# A nanobody against MJ1170, swap by swap

The target is UPF0145 protein MJ1170 from Methanocaldococcus: MILMITSTTDNLEGFKIVKYLGVVIGYGDDPDDALEDLIDVAEDMGANAVIGIRISNELTTEIISDENYAVPELTYYAYGTAVIVEKID

The starting binder is a nanobody (VHH): EVQLVESGGGLVQTGGSLRLSCTASGSMSIFVKMGWYRQVPGTQYELVAGIKSDGATKYEDSVKGRFTISRDNAKNTLYLQMNSLKPEDTGMYYCAGKEPGVPRKSWGQGTQVTVSS

This is the structural model for those sequences.
Amino acid sequence: MILMITSTTDNLEGFKIVKYLGVVIGYGDDPDDALEDLIDVAEDMGANAVIGIRISNELTTEIISDENYAVPELTYYAYGTAVIVEKID
Amino acid sequence: EVQLVESGGGLVQTGGSLRLSCTASGSMSIFVKMGWYRQVPGTQYELVAGIKSDGATKYEDSVKGRFTISRDNAKNTLYLQMNSLKPEDTGMYYCAGKEPGVPRKSWGQGTQVTVSS
Repeated sequence: MILMITSTTDNLEGFKIVKYLGVVIGYGDDPDDALEDLIDVAEDMGANAVIGIRISNELTTEIISDENYAVPELTYYAYGTAVIVEKID
Repeated sequence: EVQLVESGGGLVQTGGSLRLSCTASGSMSIFVKMGWYRQVPGTQYELVAGIKSDGATKYEDSVKGRFTISRDNAKNTLYLQMNSLKPEDTGMYYCAGKEPGVPRKSWGQGTQVTVSS
């Protein structure tokens, strides 16, 4: 796992945004899982930071293929903007 | 689409052991987390054991010390070694994998484990 800078703010003190890579969304069983998933998505895009992070939840349905079980489940999601930042000297 | 297929379930006496396998039809490296879930009759689904791509594991309290999850990416196989089995462990065991950014997990069809007294 690559160390990723994360923030709920739009800017990072001491850093400048050099590239905007896009909106990213992560999903998980709790807020930490959703944030971890968000970071994984951002890493695959080549980001070193995700800004403007928000976390929420919704009731969803898991479909477990054996016996066609549909199970209601609380799903957390995190979203933000994946960026490349550089330290300001 | 990566498919997951469980095997290794069966009937075993109390105190016995079983090793479950979960084989992926494609590269298992797409999953940042994998785990074994079970549905014991009369209960809801529960995570039994999970493993992250960095090797970190977690276990449900009732199986800790008895079950071991492991992952062999070269063989595209997830394992669950189940030792000191109890009748309470009886249930349908499912393998699942989580892809980054995908809302729903990939699930296998399950394998039955029955532990007799």

The site is strongly acidic. On the target, a helix presents Asp33, Glu36, Asp37, Asp40 and Val41, while strands and loops supply Tyr27, Asp29, Glu58, Glu62, Glu73 and the hydrophobic Ile64 and Val71. The binder meets this surface with CDR3, a lysine each from CDR1 and CDR2, and framework residues including Tyr45, Tyr94 and Trp107. Numbering runs sequentially along each chain and follows no antibody scheme.

All structures and binding effects here are computed, not measured. Each step makes one or more swaps in the template, meaning the best design so far, and is compared with it.

## 1. P103K

Under P103K, predicted affinity for the target goes up. In the binder's CDR3, Pro103 rests against target Tyr27. Lysine keeps that contact and adds a salt bridge to target Glu58, although binder Lys33 loses its bridge to target Glu36. Lysine probably suits the spot because its hydrocarbon stem can lie along a ring while its charged tip reaches an acid. This variant becomes the template.

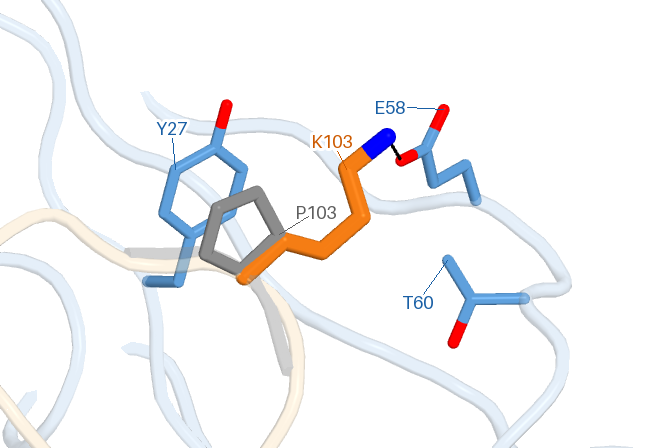
P103K beside target Tyr27, Glu58 and Thr60, with the old side chain gray, the new one orange and target residues blue. Each close-up shows one of several predicted models, with close polar atoms joined by dashes; a bond that most other predictions lack is treated as absent in the text.

## 2. P100S

Variant P100S behaves in the prediction as a binder about equal to the template. Pro100, in CDR3, only grazes Asp37, Asp40 and Val41 on the target helix. Serine donates a hydrogen bond to Asp37, but the gain may be offset by the loss of proline's rigidity. The template is unchanged.

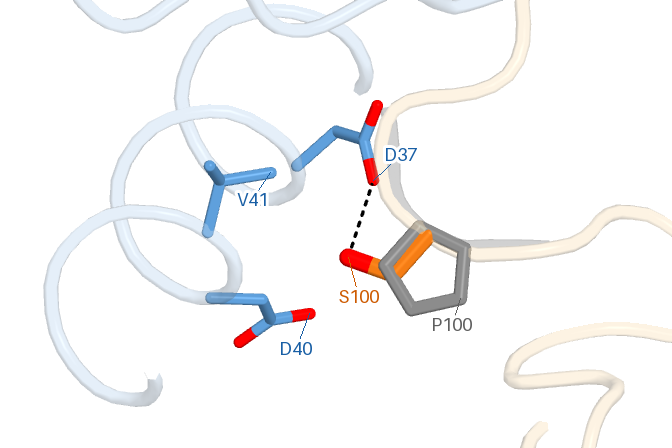
P100S with target Asp37, Asp40 and Val41.

## 3. K105F

What is modeled here is K105F, and it appears to impair binding. Lys105 of CDR3 forms salt bridges with target Asp29, Glu62 and Glu73. Phenylalanine cannot answer these charges and leans on target Leu74 instead. The binder shifts, making some new contacts but pulling its Tyr45 and Tyr94 off the target's hydrophobic patch at Ile64. The lysine seems to help hold the whole binder in position, and it stays.

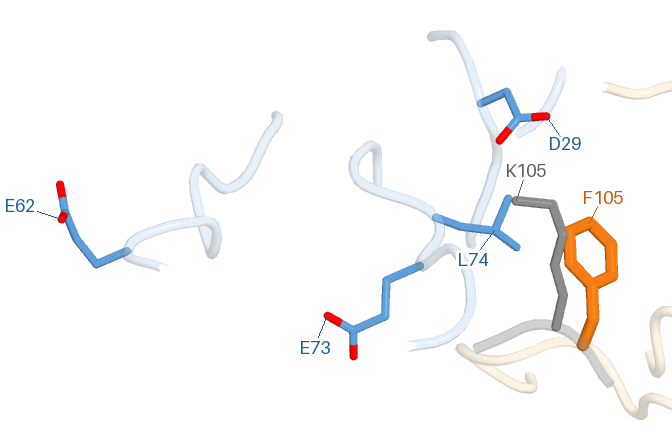
K105F with target Asp29, Glu62, Glu73 and Leu74.

## 4. K103Y

With K103Y, predicted affinity goes down. Tyrosine lies against target Tyr27 and Thr60, and binder Arg104 gains contact with target Ile63, but the salt bridge to target Glu58 is gone. Extra packing apparently does not repay the lost charge pair, so the template keeps Lys103.

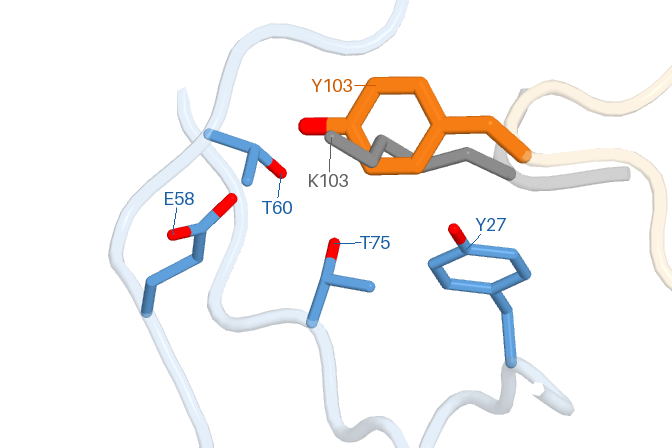
K103Y with target Tyr27, Glu58, Thr60 and Thr75.

## 5. G101K

Variant G101K is predicted to be a severely compromised binder. Gly101 of CDR3 hydrogen-bonds through its backbone to target Asp37. Lysine keeps this bond, lies along target Asp40 and Val41, and pairs with Asp44, while other binder lysines gain salt bridges too. These contacts do not explain the result. One possibility is that the loop needs a backbone shape, or a close approach, that glycine allows most easily. Gly101 stays.

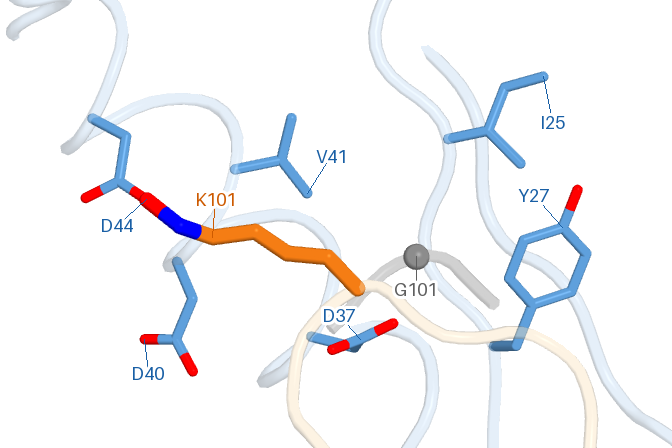
G101K with target Ile25, Tyr27, Asp37, Asp40, Val41 and Asp44.

## 6. G101R+R104P

Modeled together, G101R+R104P appear to impair binding severely. In the template, CDR3 residues Gly101 and Arg104 hydrogen-bond to target Asp37 and to the backbone of target Thr61, respectively. The variant cannot be placed reliably on the target, so no new contacts can be read. Bulk at 101 or proline's backbone restraint at 104 could be responsible, and neither is kept.

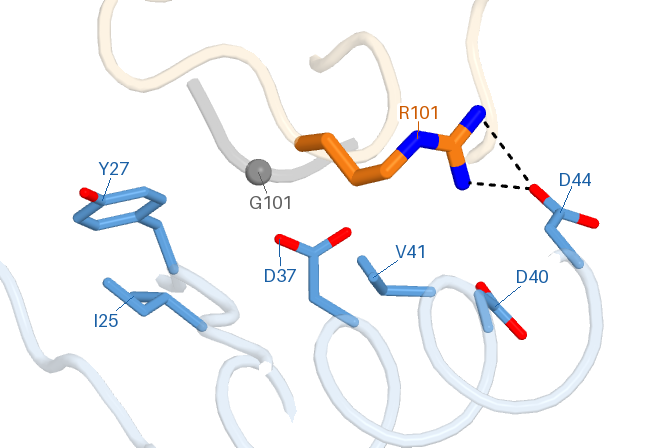
G101R with target Ile25, Tyr27, Asp37, Asp40, Val41 and Asp44.

## 7. P100I+K105T

Under P100I+K105T, computed affinity falls. Isoleucine sits more fully against target Asp40 and Val41 than proline does, but threonine gives up the salt bridges of Lys105 and merely brushes target Leu74. The binder moves, and its Tyr94, Arg104 and Trp107 lose contacts along the target strand. The resemblance to step 3 points toward the missing lysine, though the swaps are not separated here. The template stands.

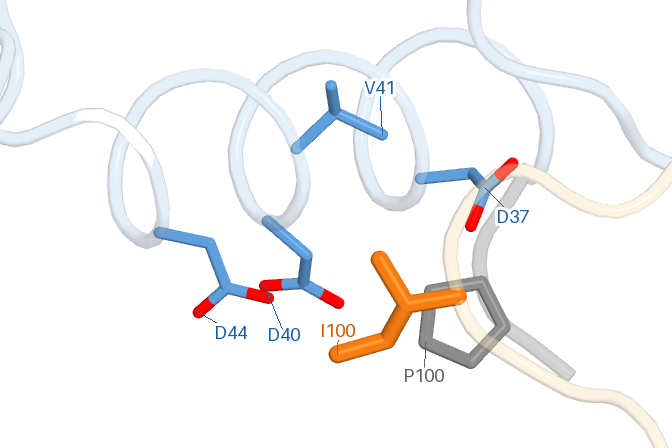
P100I with target Asp37, Asp40, Val41 and Asp44.

## 8. K33R+G101S

Variant K33R+G101S behaves as a weaker binder in the model. In CDR1, Lys33 forms a salt bridge with target Asp33, whereas arginine only rests against it. Ser101 keeps the backbone bond to target Asp37 and adds a hydrogen bond to the backbone of target Ile25. The cost could lie in the lost bridge, the lost glycine or both, and the pair is dropped.

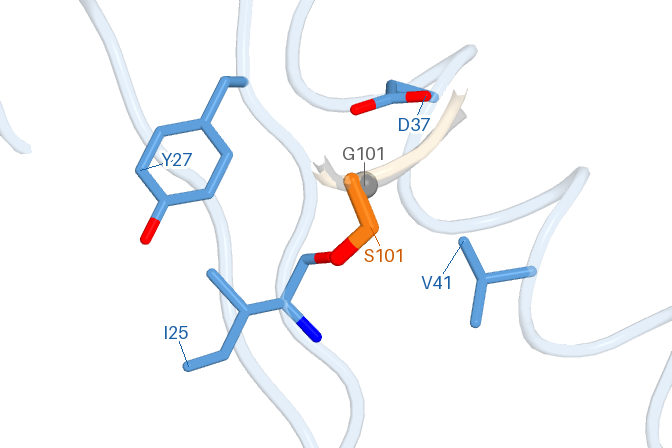
G101S with target Ile25, Tyr27, Asp37 and Val41.

## 9. V32L

The swap modeled here is V32L, and it appears to leave binding essentially unaffected. Val32 of CDR1 makes only glancing contact with target Asp40, and leucine does the same. A longer hydrocarbon presumably has little to offer a carboxylate. The template keeps valine.

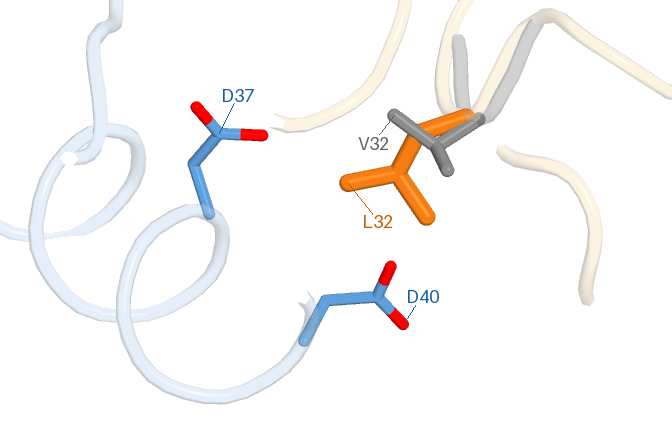
V32L with target Asp37 and Asp40.

## 10. G101L+K103R

With G101L+K103R, predicted affinity drops sharply. No dependable arrangement of the complex emerges, so we cannot tell what replaces the bond from Gly101 to target Asp37, or the contacts of Lys103 with target Tyr27 and Glu58. Arginine preserves the charge, and step 5 makes the loss of glycine the likelier suspect, but this is an inference. Both swaps are discarded.

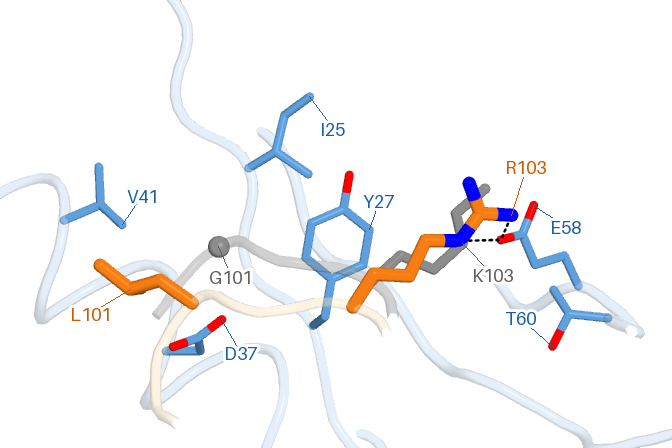
G101L+K103R with target Ile25, Tyr27, Asp37, Val41, Glu58 and Thr60.

## 11. V32R

Variant V32R is predicted to be an improved binder. Where valine hardly reaches the target helix, arginine lies against Asp40 and forms salt bridges with Asp40 and Asp44. Binder Lys33 also regains its bridge to target Glu36, and binder Pro100 settles against Asp40. Since leucine changes little here, the benefit probably comes from positive charge carried on a long side chain. This is the new template.

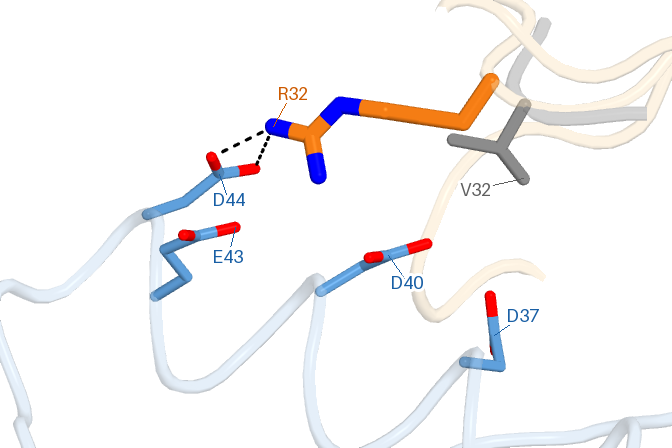
V32R with target Asp37, Asp40, Glu43 and Asp44.

## 12. P100S+R104H

Modeled as a pair, P100S+R104H appear to enhance binding. Ser100 keeps proline's contact with target Asp40 and adds a hydrogen bond to it. His104 keeps arginine's hydrogen bond to the backbone of target Thr61, and also touches and hydrogen-bonds to Glu62. Meanwhile, binder Arg32 trades its bridges to target Asp40 and Asp44 for bridges to Asp33 and Glu36, and binder Lys33 lets go of Glu36.

P100S alone is neutral in step 2, but that template lacks Arg32, so we cannot assign the gain to either swap. Both enter the template.

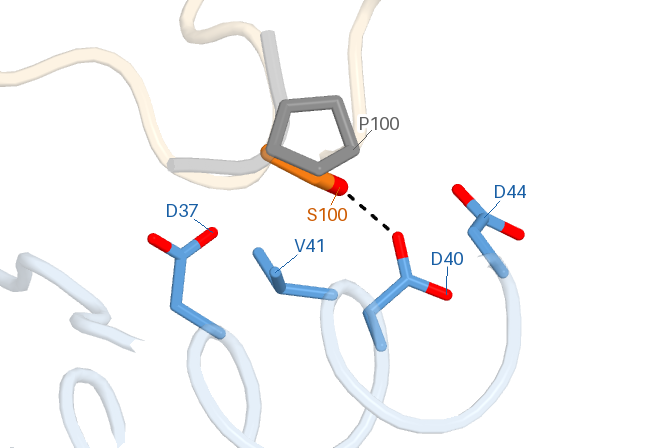
P100S with target Asp37, Asp40, Val41 and Asp44.

## 13. K103P

Under K103P, predicted affinity goes down. Restoring the original proline preserves contact with target Tyr27 but removes the salt bridge to Glu58, and binder Trp107 loses its packing against target Glu62. This mirrors step 1 in a different background and supports the value of the charge pair. Lys103 stays.

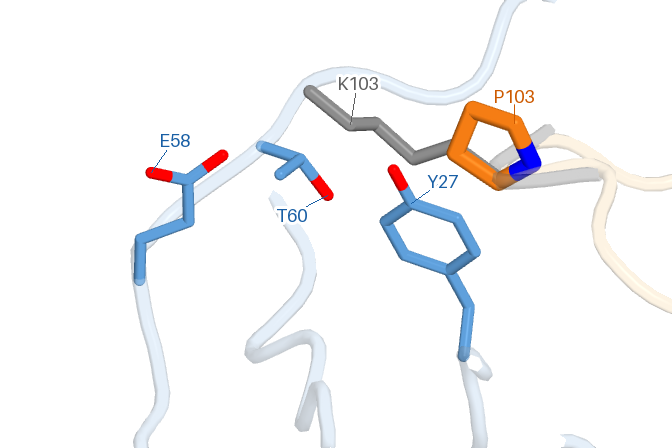
K103P with target Tyr27, Glu58 and Thr60.

## 14. K98G+H104F

Variant K98G+H104F behaves in the model as a much poorer binder. Lys98 of CDR3 lies against target Tyr27 and pairs with Asp37, while glycine makes no lasting contact. Phenylalanine has a ring, like His104, but lacks its hydrogen-bonding nitrogens and only skims target Thr61 and Glu62. Binder Ser100 and Lys105 lose hydrogen bonds as well. Either swap could contribute, and neither is kept.

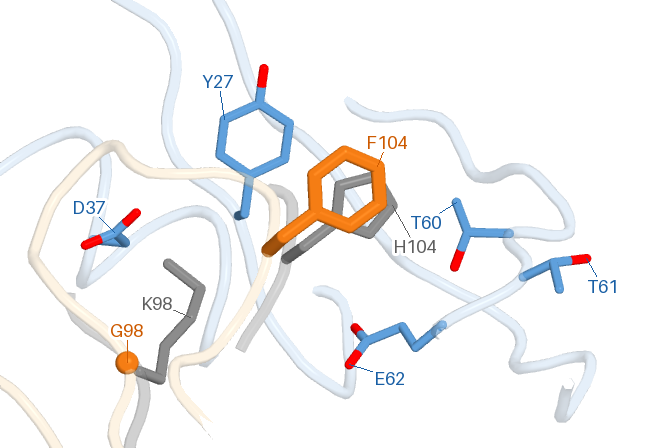
K98G+H104F with target Tyr27, Asp37, Thr60, Thr61 and Glu62.

## 15. S100L+K103P

What is modeled next is S100L+K103P, and it appears to weaken binding greatly. Leucine contacts target Asp40 and Val41 but cannot make serine's hydrogen bond, and proline again gives up target Glu58. Binder Arg32 leaves target Asp33, Glu36 and Asp37 for Asp44. The loss exceeds that of K103P alone on the same template, suggesting that leucine adds a cost of its own. The template is unchanged.

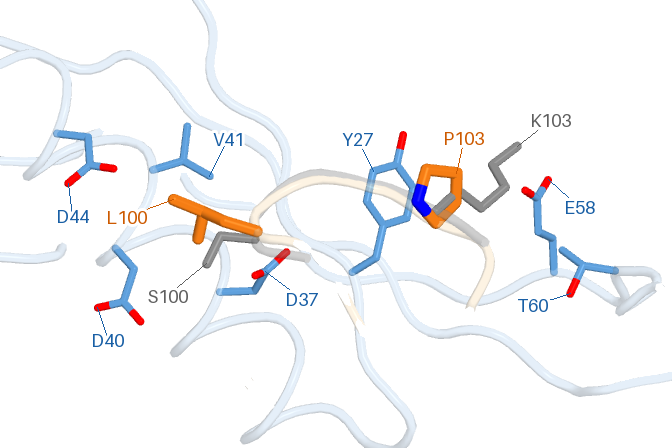
S100L+K103P with target Tyr27, Asp37, Asp40, Val41, Asp44, Glu58 and Thr60.

## 16. R32Y+K58I

With R32Y+K58I, computed affinity falls steeply. Arg32 now pairs with target Asp33, Glu36 and Asp37 and hydrogen-bonds to the backbone of Tyr27. Tyrosine keeps the backbone bond and still touches Asp37, but forms no salt bridges, and binder Lys98 loses its hold on Tyr27 and Asp37. Binder position 58, in CDR2, has no stable target contact as either lysine or isoleucine. The contacts therefore implicate position 32, though K58I also removes a positive charge and may matter indirectly. Both swaps are dropped.

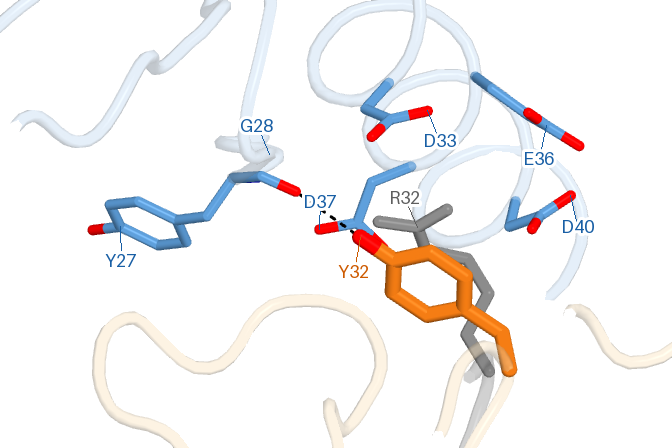
R32Y with target Tyr27, Gly28, Asp33, Glu36, Asp37 and Asp40.

## 17. R32H

Variant R32H is predicted to be a compromised binder. Histidine, shorter and mostly uncharged at neutral pH, loses arginine's salt bridges and backbone bond and only grazes target Asp40. Binder Ser100 moves its hydrogen bond from target Asp40 to Asp37. This single swap supports the reading that position 32 benefits from reach and charge together. Arg32 stays.

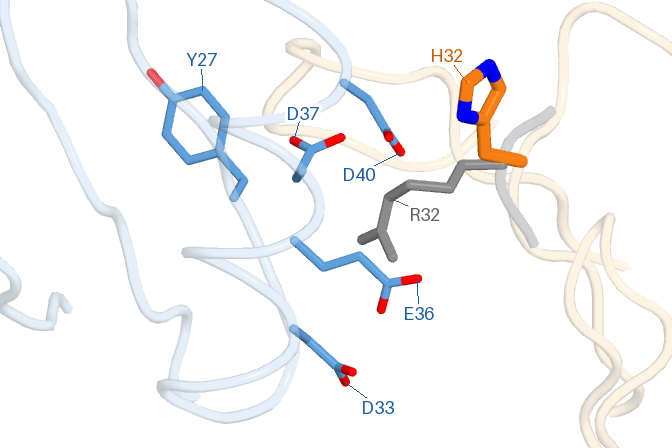
R32H with target Tyr27, Asp33, Glu36, Asp37 and Asp40.

## 18. S100R+G101L

Modeled together, S100R+G101L appear to impair binding heavily. Arg100 replaces serine's contacts with a hydrogen bond to the backbone of target Asp40 and a salt bridge to Asp44. Leu101 touches target Val41 but loses glycine's backbone bond to Asp37. The decline fits every other replacement of Gly101, although arginine may share in it. The template stands.

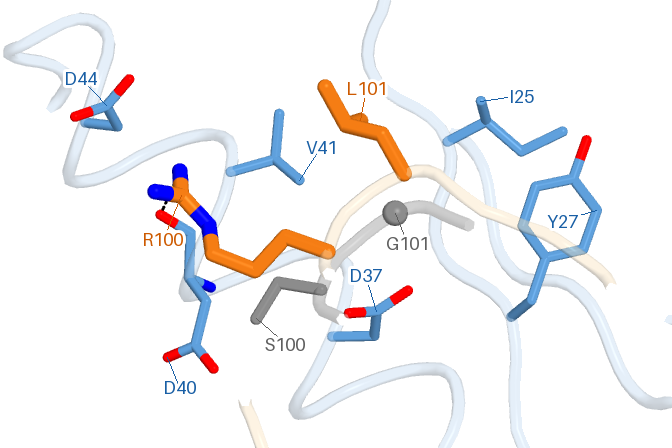
S100R+G101L with target Ile25, Tyr27, Asp37, Asp40, Val41 and Asp44.

## The resulting design

The best design overall is the template from step 12, carrying V32R+P100S+P103K+R104H. It is predicted to bind far better than the starting nanobody, and its interface is modeled with confidence.

Its sequence is: EVQLVESGGGLVQTGGSLRLSCTASGSMSIFRKMGWYRQVPGTQYELVAGIKSDGATKYEDSVKGRFTISRDNAKNTLYLQMNSLKPEDTGMYYCAGKESGVKHKSWGQGTQVTVSS

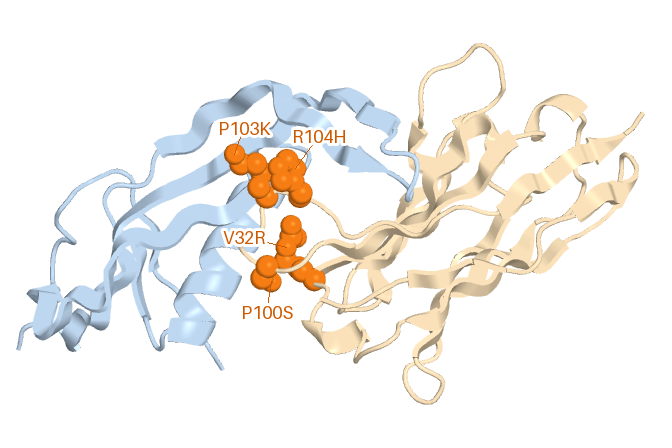
The whole final complex, with the target pale blue, the binder pale orange and the side chains that differ from the start as orange spheres.

## What this target wants from a binder

The predictions favor long, positively charged side chains placed where they meet particular acids. Binder Arg32 spans target Asp33, Glu36 and Asp37, Lys103 lies along target Tyr27 to reach Glu58, and Lys105 pairs with target Asp29 and Glu73. Binder Lys98 links target Tyr27 and Asp37, while Lys33 and Lys52 add bridges to the acidic surface, though these lysines are not tested individually.

Between the charges, the predictions favor glycine at binder position 101, bonded through its backbone to target Asp37. As a pair, they also favor compact hydrogen-bonding residues at 100 and 104, with serine facing target Asp40 and histidine facing Thr61 and Glu62. The framework's Tyr45, Tyr94 and Trp107, never swapped, cover the target's hydrophobic patch around Ile64.

The changes to avoid, on these predictions, are neutral replacements for the charges at 32, 103 and 105, a bulky hydrophobic residue at 100, and any of the side chains tried at 101. Even on so acidic a target, an added positive charge is favored only where the binder seems able to accommodate it.